# Reading the Edge of bS6: An Antibody Interface, One Substitution at a Time

The surface this antibody covers is a strip of β-strand with a charged tail beside it. At its heart is the target's strand segment L43 to T48, where W44 offers a broad aromatic face and R46 and R47 bring positive charge. E6, C8, Y60, L63, L90 and L92 lie on neighboring strands, H17 comes from a helix, and the loop running from E96 to Q109 is rich in glutamate.

The target is the bacterial small ribosomal subunit protein bS6, a component of the ribosome's small subunit. Everything here, structures and outcomes alike, is computed; no assay has tested any of it.

Target, bS6: MIRKYEACILIDPGLDHSELEEEINNILEILKSSGTNVVHHELWGRRTLMYPIKKKNEGYYYLFHFETTPDTLKKINDGLKHREKVLRTLILNIKEFPEFTKNGESESQ

The binder is an antibody Fv. H: marks its heavy chain and L: its light chain, each numbered sequentially from its first residue; residues without a prefix belong to the target.

Starting design, VH and VL: VH: QVQLVQSGAEVRKPGASVKVSCKASGDSINSLGLSWVRQAPGQGLEWMGSIAPFFNYRAYAQKFQGRVTITADESTSTAYMELSSLRSEDTAIYYCARGRGRSYRLPSWGKGTLVTVSS VL: DIQMTQSPSTLSASIGDRVTITCRASEGILFQSAWYQQKPGKAPKLLIYKTDKLGSGAPSRFSGSGSGTDFTLTISSLQPDDFATYYCQQYFTDPITFGGGTKLEIK

Here is the predicted structure of the unmutated complex.
């Protein structure tokens, strides 16, 4: 059974913009190779952390919206866990995606 | 469509605290980021802090660190901003605003809550 | 902290004019800039986000441009409803910061 997910992936703040883009592409490949339908992804921003994670005090928060099966989530988590530049992954099962507009950002009020 | 309903105007004396509420309709408050922005009379916009409970994210502007607490109650879809040790300079309109998704571009704003701090 | 230096602070213009307001970030913010319109006694209204994307309900005469550190809001033909104060914002890095504002007045 297919379910909808939102993942918040925290990425090493030391990456420059091209390195960040490359890491996002690596994450997308992990999702797609697992048979996951990736609906949307966007940068939330570079945010201060409440406490250090892997000795970092900030990180890039990146959001991914995708559809997959619960069994596939384990493979996704395992793939993301091996990424050196991924500091933390948080995945939530959601009922529906927000509406997306130009460039995939949500605009509903 | 999300609407943000803020609590009414407050008057306080210096040294007191104030707690302003912001009730969200439509979506769960935990699924979206929420920010508090204030505006003193005749002044510009000043970010105070933000919360995104799902991500265990909470950040405050350094100017307010130690005096401001931002919380959210998922069961009532209500966020709160509490500012302590009030000074006359804290007289301002306090807005809650929320982004679409987790972005801090702010398409939805409450109408504001005037907090007046006077002796 | 990323400072947003907005100019001019006050701008006088006539109905029908093309108006340009600028904002400079003290360091790169990618494309994560926004513009807000505020009228007296009202909450700010989102006009532009992600540099050049038109916010819901914003008139098409508003446009944004820029990259890196330099960002611009343009009103192609000023209307009576456009006399207000405008604020830029960066939302790339904590703390979130706003420009000082530009008050657009009738000439």
């Amino acid at each position: 059974m297919i379910r909808k997910y939102e993942a918040c992936i925290l990425i090493d703040p030391g990456l420059d913009h091209s390195e960040l883009e490359e890491e996002i592409n690596n994450i997308l490949e992990i999702l797609k190779s697992s048979g996951t339908n990736v609906v949307h992804h966007e940068l939330w921003g570079r945010r201060t952390l409440m406490y250090p994670i892997k000795k970092k005090n900030e990180g890039y928060y990146y959001l991914f919206h995708f559809e997959t099966t619960p069994d596939t989530l384990k493979k996704i988590n395992d793939g993301l866990k091996h990424r050196e530049k991924v500091l933390r992954t948080l995945i939530l099962n959601i009922k529906e995606f927000p509406e997306f507009t130009k460039n995939g950002e949500s605009e509903s009020q | 469509q999300v609407q943000l309903v803020q609590s009414g105007a407050e008057v306080r004396k210096p040294g007191a605290s104030v707690k302003v509420s912001c009730k969200a309709s439509g979506d769960s408050i935990n699924s979206l980021g929420l920010s508090w922005v204030r505006q003193a009379p005749g002044q510009g916009l000043e970010w105070m802090g933000s919360i995104a409970p799902f991500f265990n994210y909470r950040a405050y502007a350094q100017k307010f660190q130690g005096r401001v607490t931002i919380t959210a109650d998922e069961s009532t879809s209500t966020a709160y901003m509490e500012l302590s040790s009030l000074r006359s300079e804290d007289t301002a309109i306090y807005y809650c605003a929320r982004g679409r998704g987790r972005s801090y571009r702010l398409p939805s704003w409450g109408k504001g809550t005037l907090v007046t701090v006077s002796s | 902290d990323i400072q947003m230096t907005q100019s001019p602070s006050t701008l006088s213009a006539s109905i029908g004019d093309r108006v340009t307001i600028t904002c400079r970030a003290s360091e790169g913010i990618l494309f994560q800039s926004a513009w807000y319109q505020q009228k007296p006694g009202k909450a700010p209204k989102l006009l532009i986000y992600k540099t050049d994307k038109l916010g819901s309900g914003a008139p098409s005469r508003f446009s944004g441009s820029g990259s890196g550190t330099d960002f611009t809001l343009t009103i192609s033909s000023l209307q009576p409803d456009d006399f207000a104060t405008y604020y830029c914002q960066q939302y790339f890095t904590d703390p979130i910061t706003f420009g000082g504002g530009t008050k657009l007045e009738i000439k």

In the starting model, heavy-chain CDR-H2 and CDR-H3 cover W44 and the neighboring strands, arginines in CDR-H3 face the acidic tail, and light-chain CDR-L3 runs along R46 and R47.

## 1. L:Y49→N

L:Y49 is a framework residue beside CDR-L2. Its side chain hydrogen-bonds to T101 and packs against E105. Is binding to the target worse or better with L:Y49→N?

Result: Neither; it is predicted to be unchanged, and the working design stays as it was. N49 only grazes T101, the modelled pose shifts, and H:R105 loses its salt bridge with E105. Perhaps this edge of the tail contributes little, though the contacts alone don't settle it.

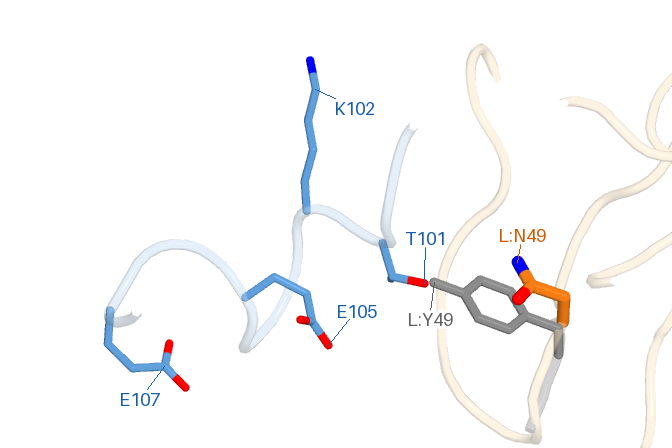
Close-up of L:Y49→N, with the old side chain in gray, the new one in orange and target residues T101, K102, E105 and E107 in blue. In every panel, a dashed line is a polar contact in that particular model; the text goes by what most predictions agree on, which may be fewer bonds.

## 2. L:L30→E, L:F92→Y and L:D94→Q

L:L30, in CDR-L1, packs on H17. In CDR-L3, L:F92 rests on L43, R46 and Y60 and pairs backbone to backbone with R46, while L:D94 forms a salt bridge with R47 and hydrogen bonds with R46 and T48. What's the effect of changing all three on binding to the target?

Result: Negative, by a wide predicted margin, so none is kept. The model finds no trustworthy placement, leaving no new contacts to read. Losing D94's negative charge opposite R47 is a plausible contributor, but three changes arrived together and the blame can't be divided.

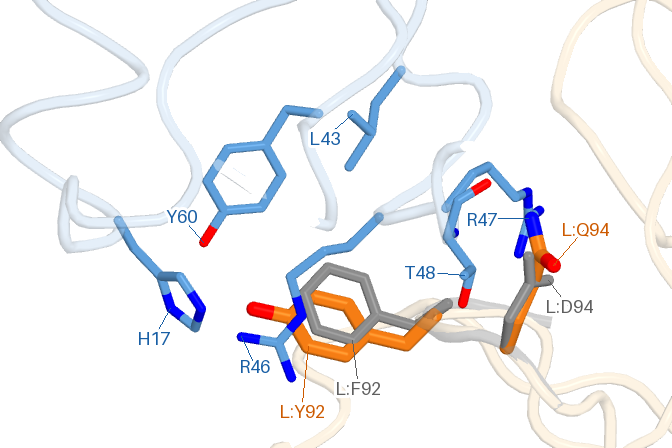
L:F92→Y and L:D94→Q laid onto the earlier design's pose, near H17, L43, R46, R47, T48 and Y60.

## 3. L:D94→Y

Here L:D94 changes alone. In the working design it holds R47 through a salt bridge and hydrogen-bonds with R46 and T48. What happens to binding of the target when the binder carries L:D94→Y?

Result: Binding probably deteriorates, and badly; D94 stays. Again the model can't place the binder with confidence. Tyrosine is bulky and uncharged, so it cannot replace aspartate's ionic partnership with R47, which likely accounts for part of the loss.

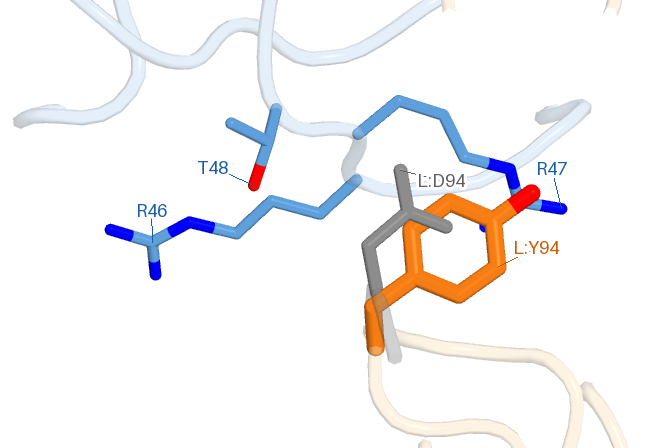
Close-up of L:D94→Y with target residues R46, R47 and T48.

## 4. H:F55→Y and H:R105→Y

H:F55, in CDR-H2, packs on C8, W44 and L90. H:R105, in CDR-H3, forms salt bridges with E105 and E107. Is binding to the target worse or better with both residues changed to tyrosine?

Result: Neither, according to the prediction, and the working design is unchanged. Y55 keeps its predecessor's packing and adds a hydrogen bond to E6, but Y105 has no lasting contact with the target. A gain at one position may be offsetting a loss of charge at the other; this pair alone can't show it.

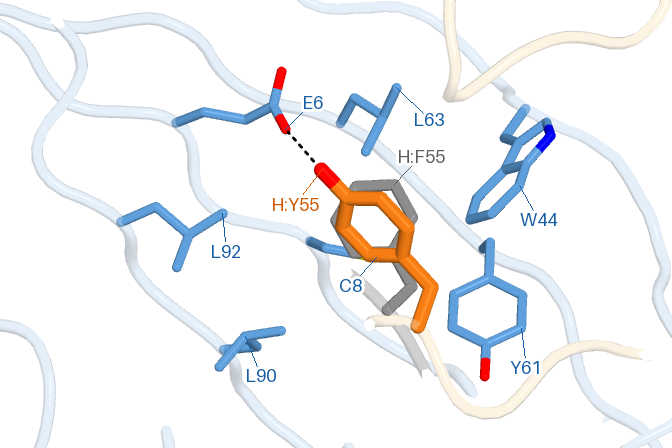
Close-up of H:F55→Y with target residues E6, C8, W44, Y61, L63, L90 and L92.

## 5. H:R100→A, L:Y91→I and L:F92→N

H:R100, in CDR-H3, packs along S106, E107 and S108 and hydrogen-bonds to the tail. In CDR-L3, L:Y91 makes a backbone hydrogen bond to R47, and L:F92 packs on L43, R46 and Y60. What's the effect of this trio on binding to the target?

Result: Negative, by prediction, so all three are dropped. No reliable pose emerges. The set removes a positive charge facing an acidic tail and two aromatic rings, a likely combined cost that can't be assigned to any one substitution.

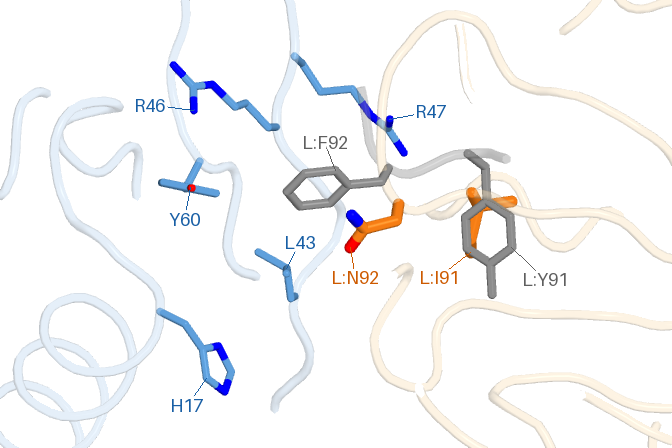
Close-up of L:F92→N and L:Y91→I with target residues H17, L43, R46, R47 and Y60.

## 6. H:F55→Y, H:R105→Y and L:S56→R

The tyrosine pair returns with a light-chain companion. H:F55 packs on C8, W44 and L90, H:R105 pairs with E105 and E107, and L:S56, in CDR-L2, just brushes E107. What happens to binding of the target when the binder carries all three?

Result: Binding probably stays level, and nothing is carried forward. Y55 again reaches E6, now with a backbone hydrogen bond to Y61 as well, and Y105 is again without a partner. R56 makes only glancing contact with T101, so its added charge finds no clear use in the model.

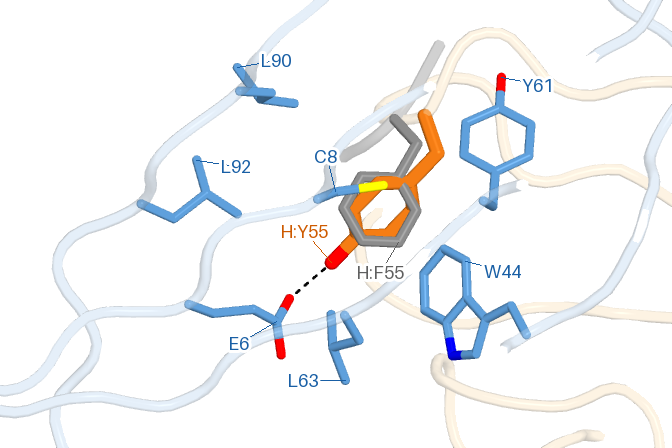
Close-up of H:F55→Y with target residues E6, C8, W44, Y61, L63, L90 and L92.

## 7. H:S108→D

H:S108 sits late in CDR-H3 and has no lasting contact with the target. Is binding to the target worse or better with H:S108→D?

Result: Neither; the computed ranking hardly moves, and serine stays. D108 makes no firm contact either, although H:R105 loses its salt bridge with E105. An extra negative charge near an acidic tail offers no obvious benefit, but the contacts don't fully explain the level outcome.

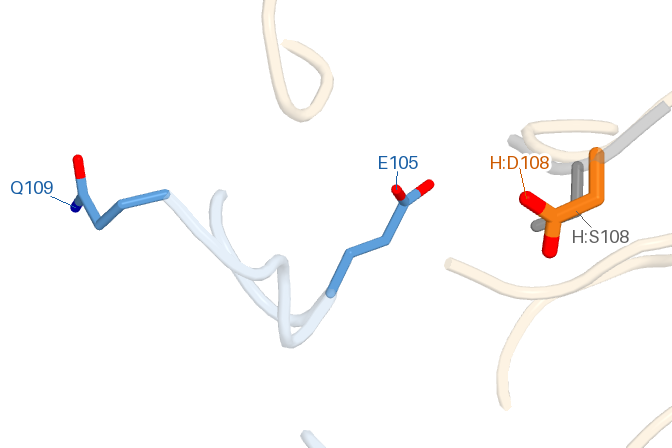
Close-up of H:S108→D with target residues E105 and Q109.

## 8. H:F55→Y

Now H:F55, packed on C8, W44 and L90, changes by itself. What's the effect of H:F55→Y on binding to the target?

Result: Positive, by prediction, and Y55 joins the working design. It keeps C8 and W44, gives up L90, and gains a hydrogen bond to E6 plus a backbone one to Y61. The likely reason is that tyrosine keeps the aromatic ring while its hydroxyl satisfies a polar neighbor. Both earlier sets containing this substitution stayed level, which suggests that H:R105→Y was holding them back. Elsewhere, H:R100 now forms a salt bridge with E99, while H:R105 loses the one with E105.

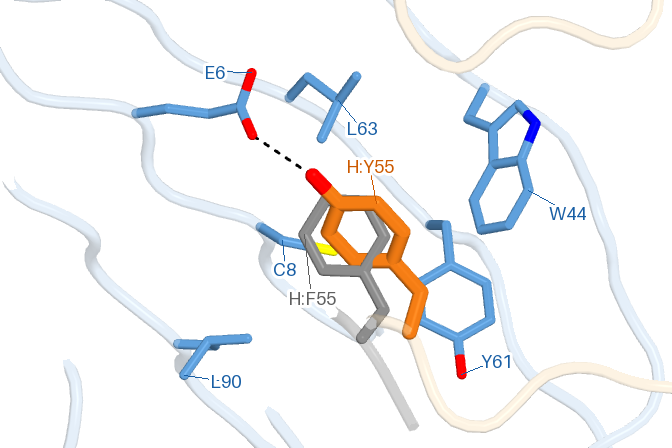
Close-up of H:F55→Y with target residues E6, C8, W44, Y61, L63 and L90.

## 9. L:D94→T

L:D94 still bridges to R47 and hydrogen-bonds with R46 and T48. What happens to binding of the target when the binder carries L:D94→T?

Result: Binding probably deteriorates, so D94 is retained. T94 only skims R46, R47 and T48. Threonine is polar but neutral, and the missing charge opposite R47 is the likely problem. New salt bridges from H:R100 and H:R105 to E105 don't make up for it in the prediction.

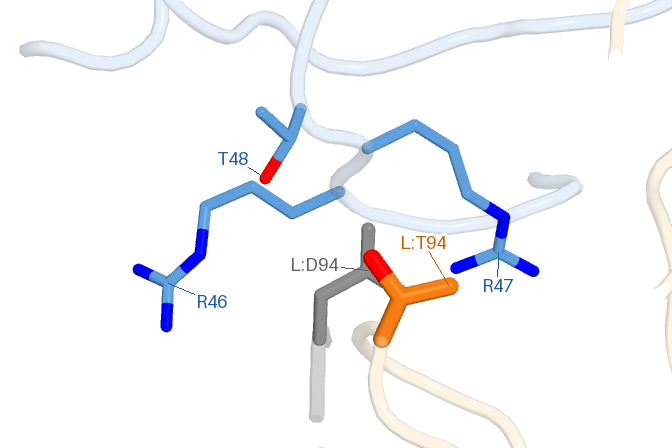
Close-up of L:D94→T with target residues R46, R47 and T48.

## 10. H:R58→I and L:F92→I

H:R58, at the far end of CDR-H2, packs on M50. L:F92 packs on L43 and Y60 and has backbone hydrogen bonds with R46 and R47. Is binding to the target worse or better with both changed to isoleucine?

Result: Worse, by prediction, and neither is kept. I58 still covers M50 and gains a backbone hydrogen bond to T48. I92 keeps its backbone bonds and L43 but loses Y60, which suggests that the missing aromatic ring matters, though the pair was never separated.

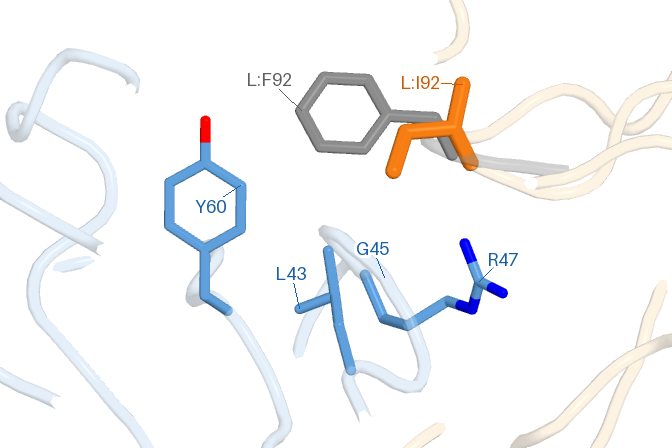
Close-up of L:F92→I with target residues L43, G45, R47 and Y60.

## 11. H:N56→Y

H:N56, in CDR-H2, pairs backbone to backbone with M50 and packs on M50 and Y51. What's the effect of H:N56→Y on binding to the target?

Result: Positive, by prediction; Y56 enters the working design. Oddly, it only lightly touches M50 and R88, and the older contacts fade. The contacts don't explain this gain.

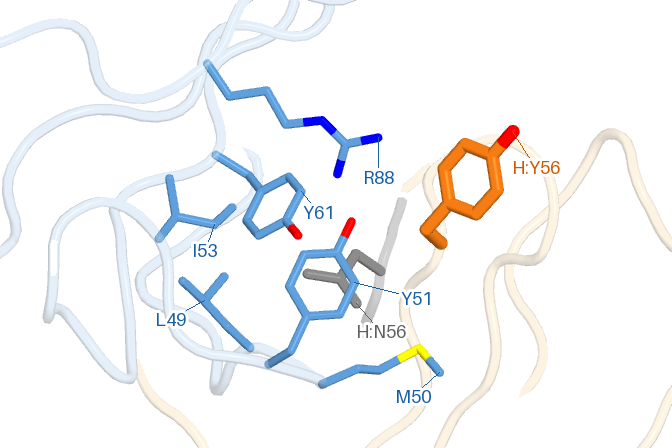
Close-up of H:N56→Y with target residues L49, M50, Y51, I53, Y61 and R88.

## 12. H:Y55→F, H:R105→Y and L:Y91→F

H:Y55 now hydrogen-bonds to E6 and packs on C8, L90 and L92. H:R105 has a salt bridge with E42, and L:Y91 a backbone hydrogen bond to R47. What happens to binding of the target when the binder carries all three substitutions?

Result: Binding probably deteriorates, and by a large margin; the working design stands. F55 packs on C8, W44 and L90 but loses E6, Y105 has no steady partner, and F91 keeps the backbone bond. Losing a hydroxyl near E6 and a positive charge near E42 is a reasonable combined explanation.

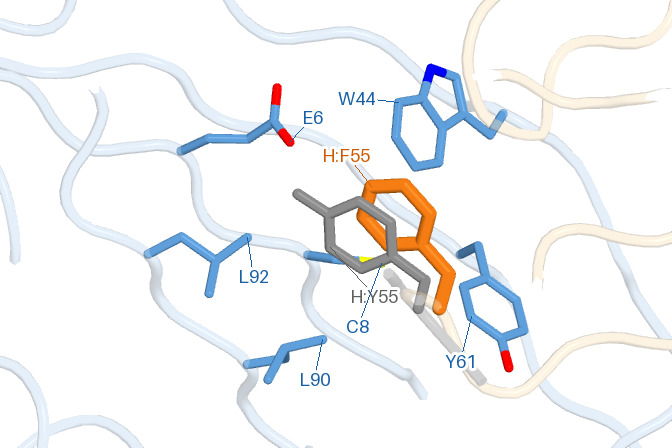
Close-up of H:Y55→F with target residues E6, C8, W44, Y61, L90 and L92.

## 13. H:F54→L and L:T93→A

H:F54, in CDR-H2, only grazes L90, and L:T93, in CDR-L3, lightly touches R46 and R47. Is binding to the target worse or better with H:F54→L and L:T93→A?

Result: Better, by prediction, and both are carried forward. L54 packs on L92, a natural match of greasy side chains, and A93 packs on R46. H:Y56 now reaches L90 and L:E27 forms a salt bridge with R46, while H:R105 loses E42. Which substitution matters more is unknown.

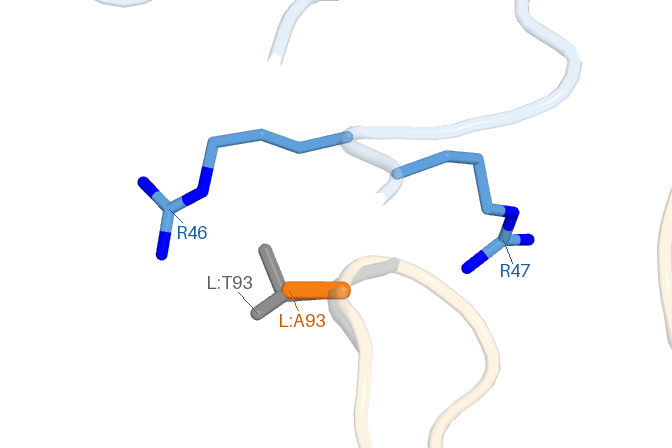
Close-up of L:T93→A with target residues R46 and R47.

## 14. L:F31→N

L:F31, in CDR-L1, has no steady contact with the target. What's the effect of L:F31→N on binding to the target?

Result: Neutral, as predicted, so F31 remains. N31 makes no steady contact either, which fits the level outcome. L:K50 gains a salt bridge with E42, without visible benefit to the ranking.

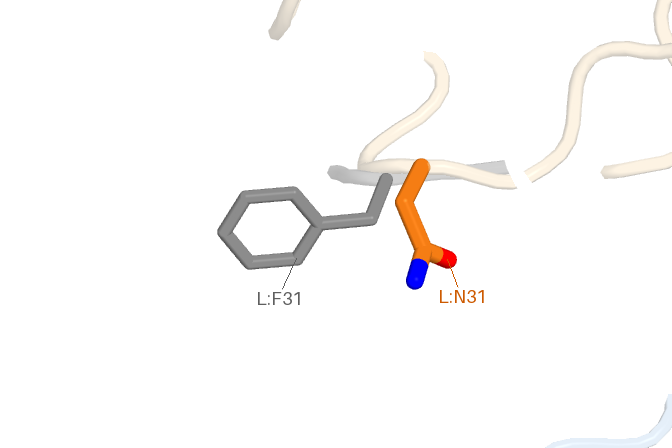
Close-up of L:F31→N, where no target residue is close enough to be drawn.

## 15. H:L34→Y, H:Y104→M and L:F92→Y

H:L34, in CDR-H1, doesn't contact the target. H:Y104, in CDR-H3, packs on W44 and R47, and L:F92 packs on H17, L43 and Y60 while pairing with R46's backbone. What happens to binding of the target when the binder carries all three?

Result: Binding probably improves, and all three join the working design. Y92 keeps its ring against L43 and Y60, packs on R46 and gains a hydrogen bond to H17, a plausible benefit of the added hydroxyl. M104 still covers W44 and R47, and Y34 remains out of contact. The gain belongs to the set.

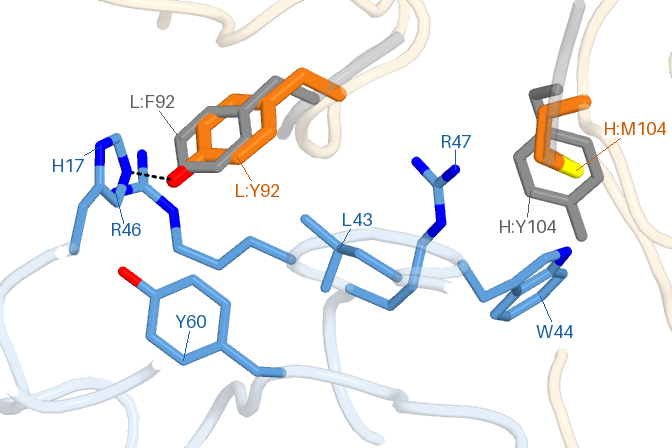
Close-up of L:F92→Y and H:Y104→M with target residues H17, L43, W44, R46, R47 and Y60.

## 16. H:R58→I and L:Q32→F

H:R58 packs on M50, and L:Q32, in CDR-L1, skims L43, W44 and G45. Is binding to the target worse or better with H:R58→I and L:Q32→F?

Result: Neither; the prediction is level, and both are set aside. I58 still packs on M50 and F32 packs on L43, but L:Y92 loses its hydrogen bond to H17. New greasy contact may be offset by that lost polar one.

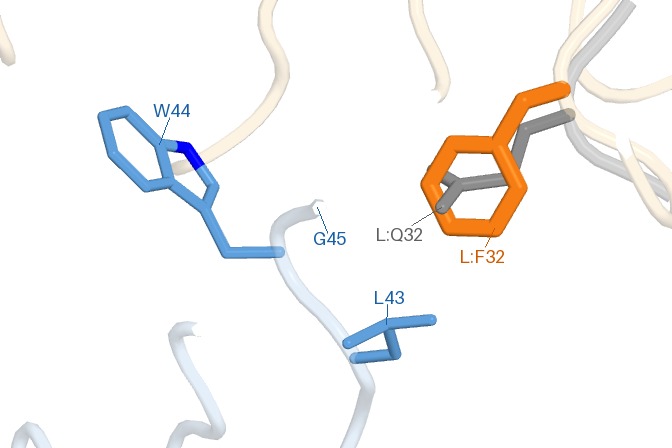
Close-up of L:Q32→F with target residues L43, W44 and G45.

## 17. L:F31→N and L:Q32→H

L:F31 has no steady target contact, and L:Q32 skims L43, W44 and G45. What's the effect of this CDR-L1 pair on binding to the target?

Result: Neutral, by prediction, and neither is adopted. N31 stays out of contact, while H32's side chain hydrogen-bonds to the backbone of L43. Against that, L:L30 and L:Y92 both lose H17, so the gain may simply be cancelled.

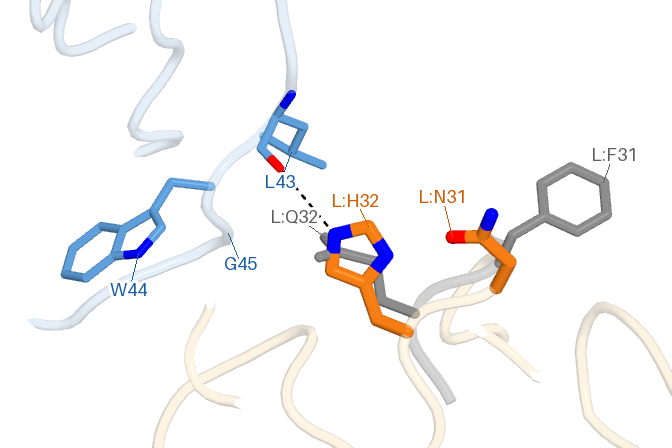
Close-up of L:Q32→H and L:F31→N with target residues L43, W44 and G45.

## 18. L:D94→E

L:D94 has its salt bridge with R47, packs on R47 and T48, and hydrogen-bonds with R46 and T48. Glutamate carries the same charge on a longer side chain. What happens to binding of the target when the binder carries L:D94→E?

Result: Binding probably deteriorates severely, so aspartate stays. E94 still packs on R47 and T48 and hydrogen-bonds to T48, but it loses the salt bridge and the pairing with R46, and the pose shifts. Side-chain length, not just charge, appears to matter here.

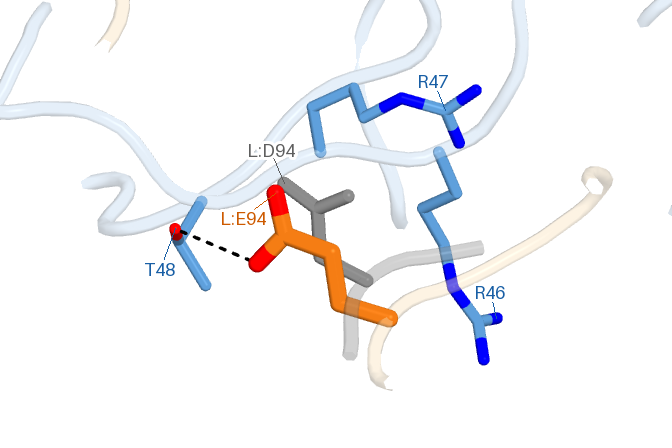
Close-up of L:D94→E with target residues R46, R47 and T48.

## The final design

The best design is the one reached with H:L34→Y, H:Y104→M and L:F92→Y, which also carries H:F55→Y, H:N56→Y, H:F54→L and L:T93→A. It is predicted to bind far better than the start, with a confidently modelled interface.

Final design, VH and VL: VH: QVQLVQSGAEVRKPGASVKVSCKASGDSINSLGYSWVRQAPGQGLEWMGSIAPLYYYRAYAQKFQGRVTITADESTSTAYMELSSLRSEDTAIYYCARGRGRSMRLPSWGKGTLVTVSS VL: DIQMTQSPSTLSASIGDRVTITCRASEGILFQSAWYQQKPGKAPKLLIYKTDKLGSGAPSRFSGSGSGTDFTLTISSLQPDDFATYYCQQYYADPITFGGGTKLEIK

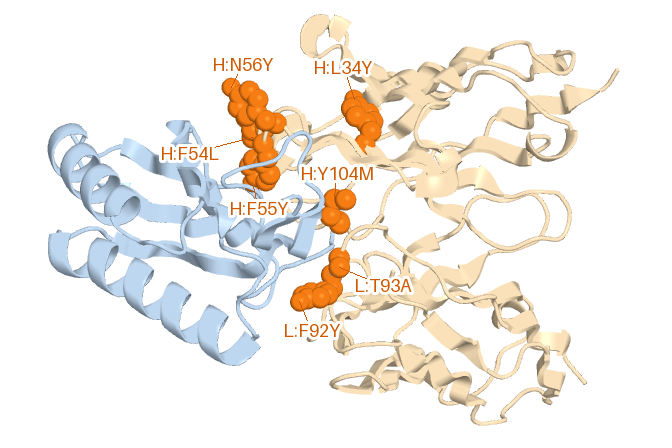
The whole final complex, with the target in pale blue, the binder in pale orange and the side chains that differ from the start as orange spheres.

## What this target wants from a binder

The predictions favor an aspartate at L:94 above all. Tyrosine, threonine and glutamate each fail there alone, so the R46 to T48 stretch seems to want a short, negatively charged side chain.

At H:55 they favor tyrosine, whose ring packs on W44 and C8 while its hydroxyl side reaches E6. At L:92 an aromatic ring looks best against L43 and Y60: sets with asparagine or isoleucine fared worse. Tyrosine there appeared in both a failing set and a successful one, so its value depends on its company.

Around W44, L90 and L92, greasy or aromatic side chains at H:54, H:56, H:57 and H:104 suit the surface, although the benefit of H:N56→Y isn't explained by its contacts. M50 accepts either arginine or isoleucine at H:58.

Near E6, E99 and E107, the final model uses arginines at H:100, H:102 and H:105. Keeping that positive charge is the safer course: the sets that removed it at H:100 or H:105 never improved, though it was never tested alone. L:31 and L:32 offer little leverage so far. The main thing to avoid is disturbing L:D94, even with a close chemical relative.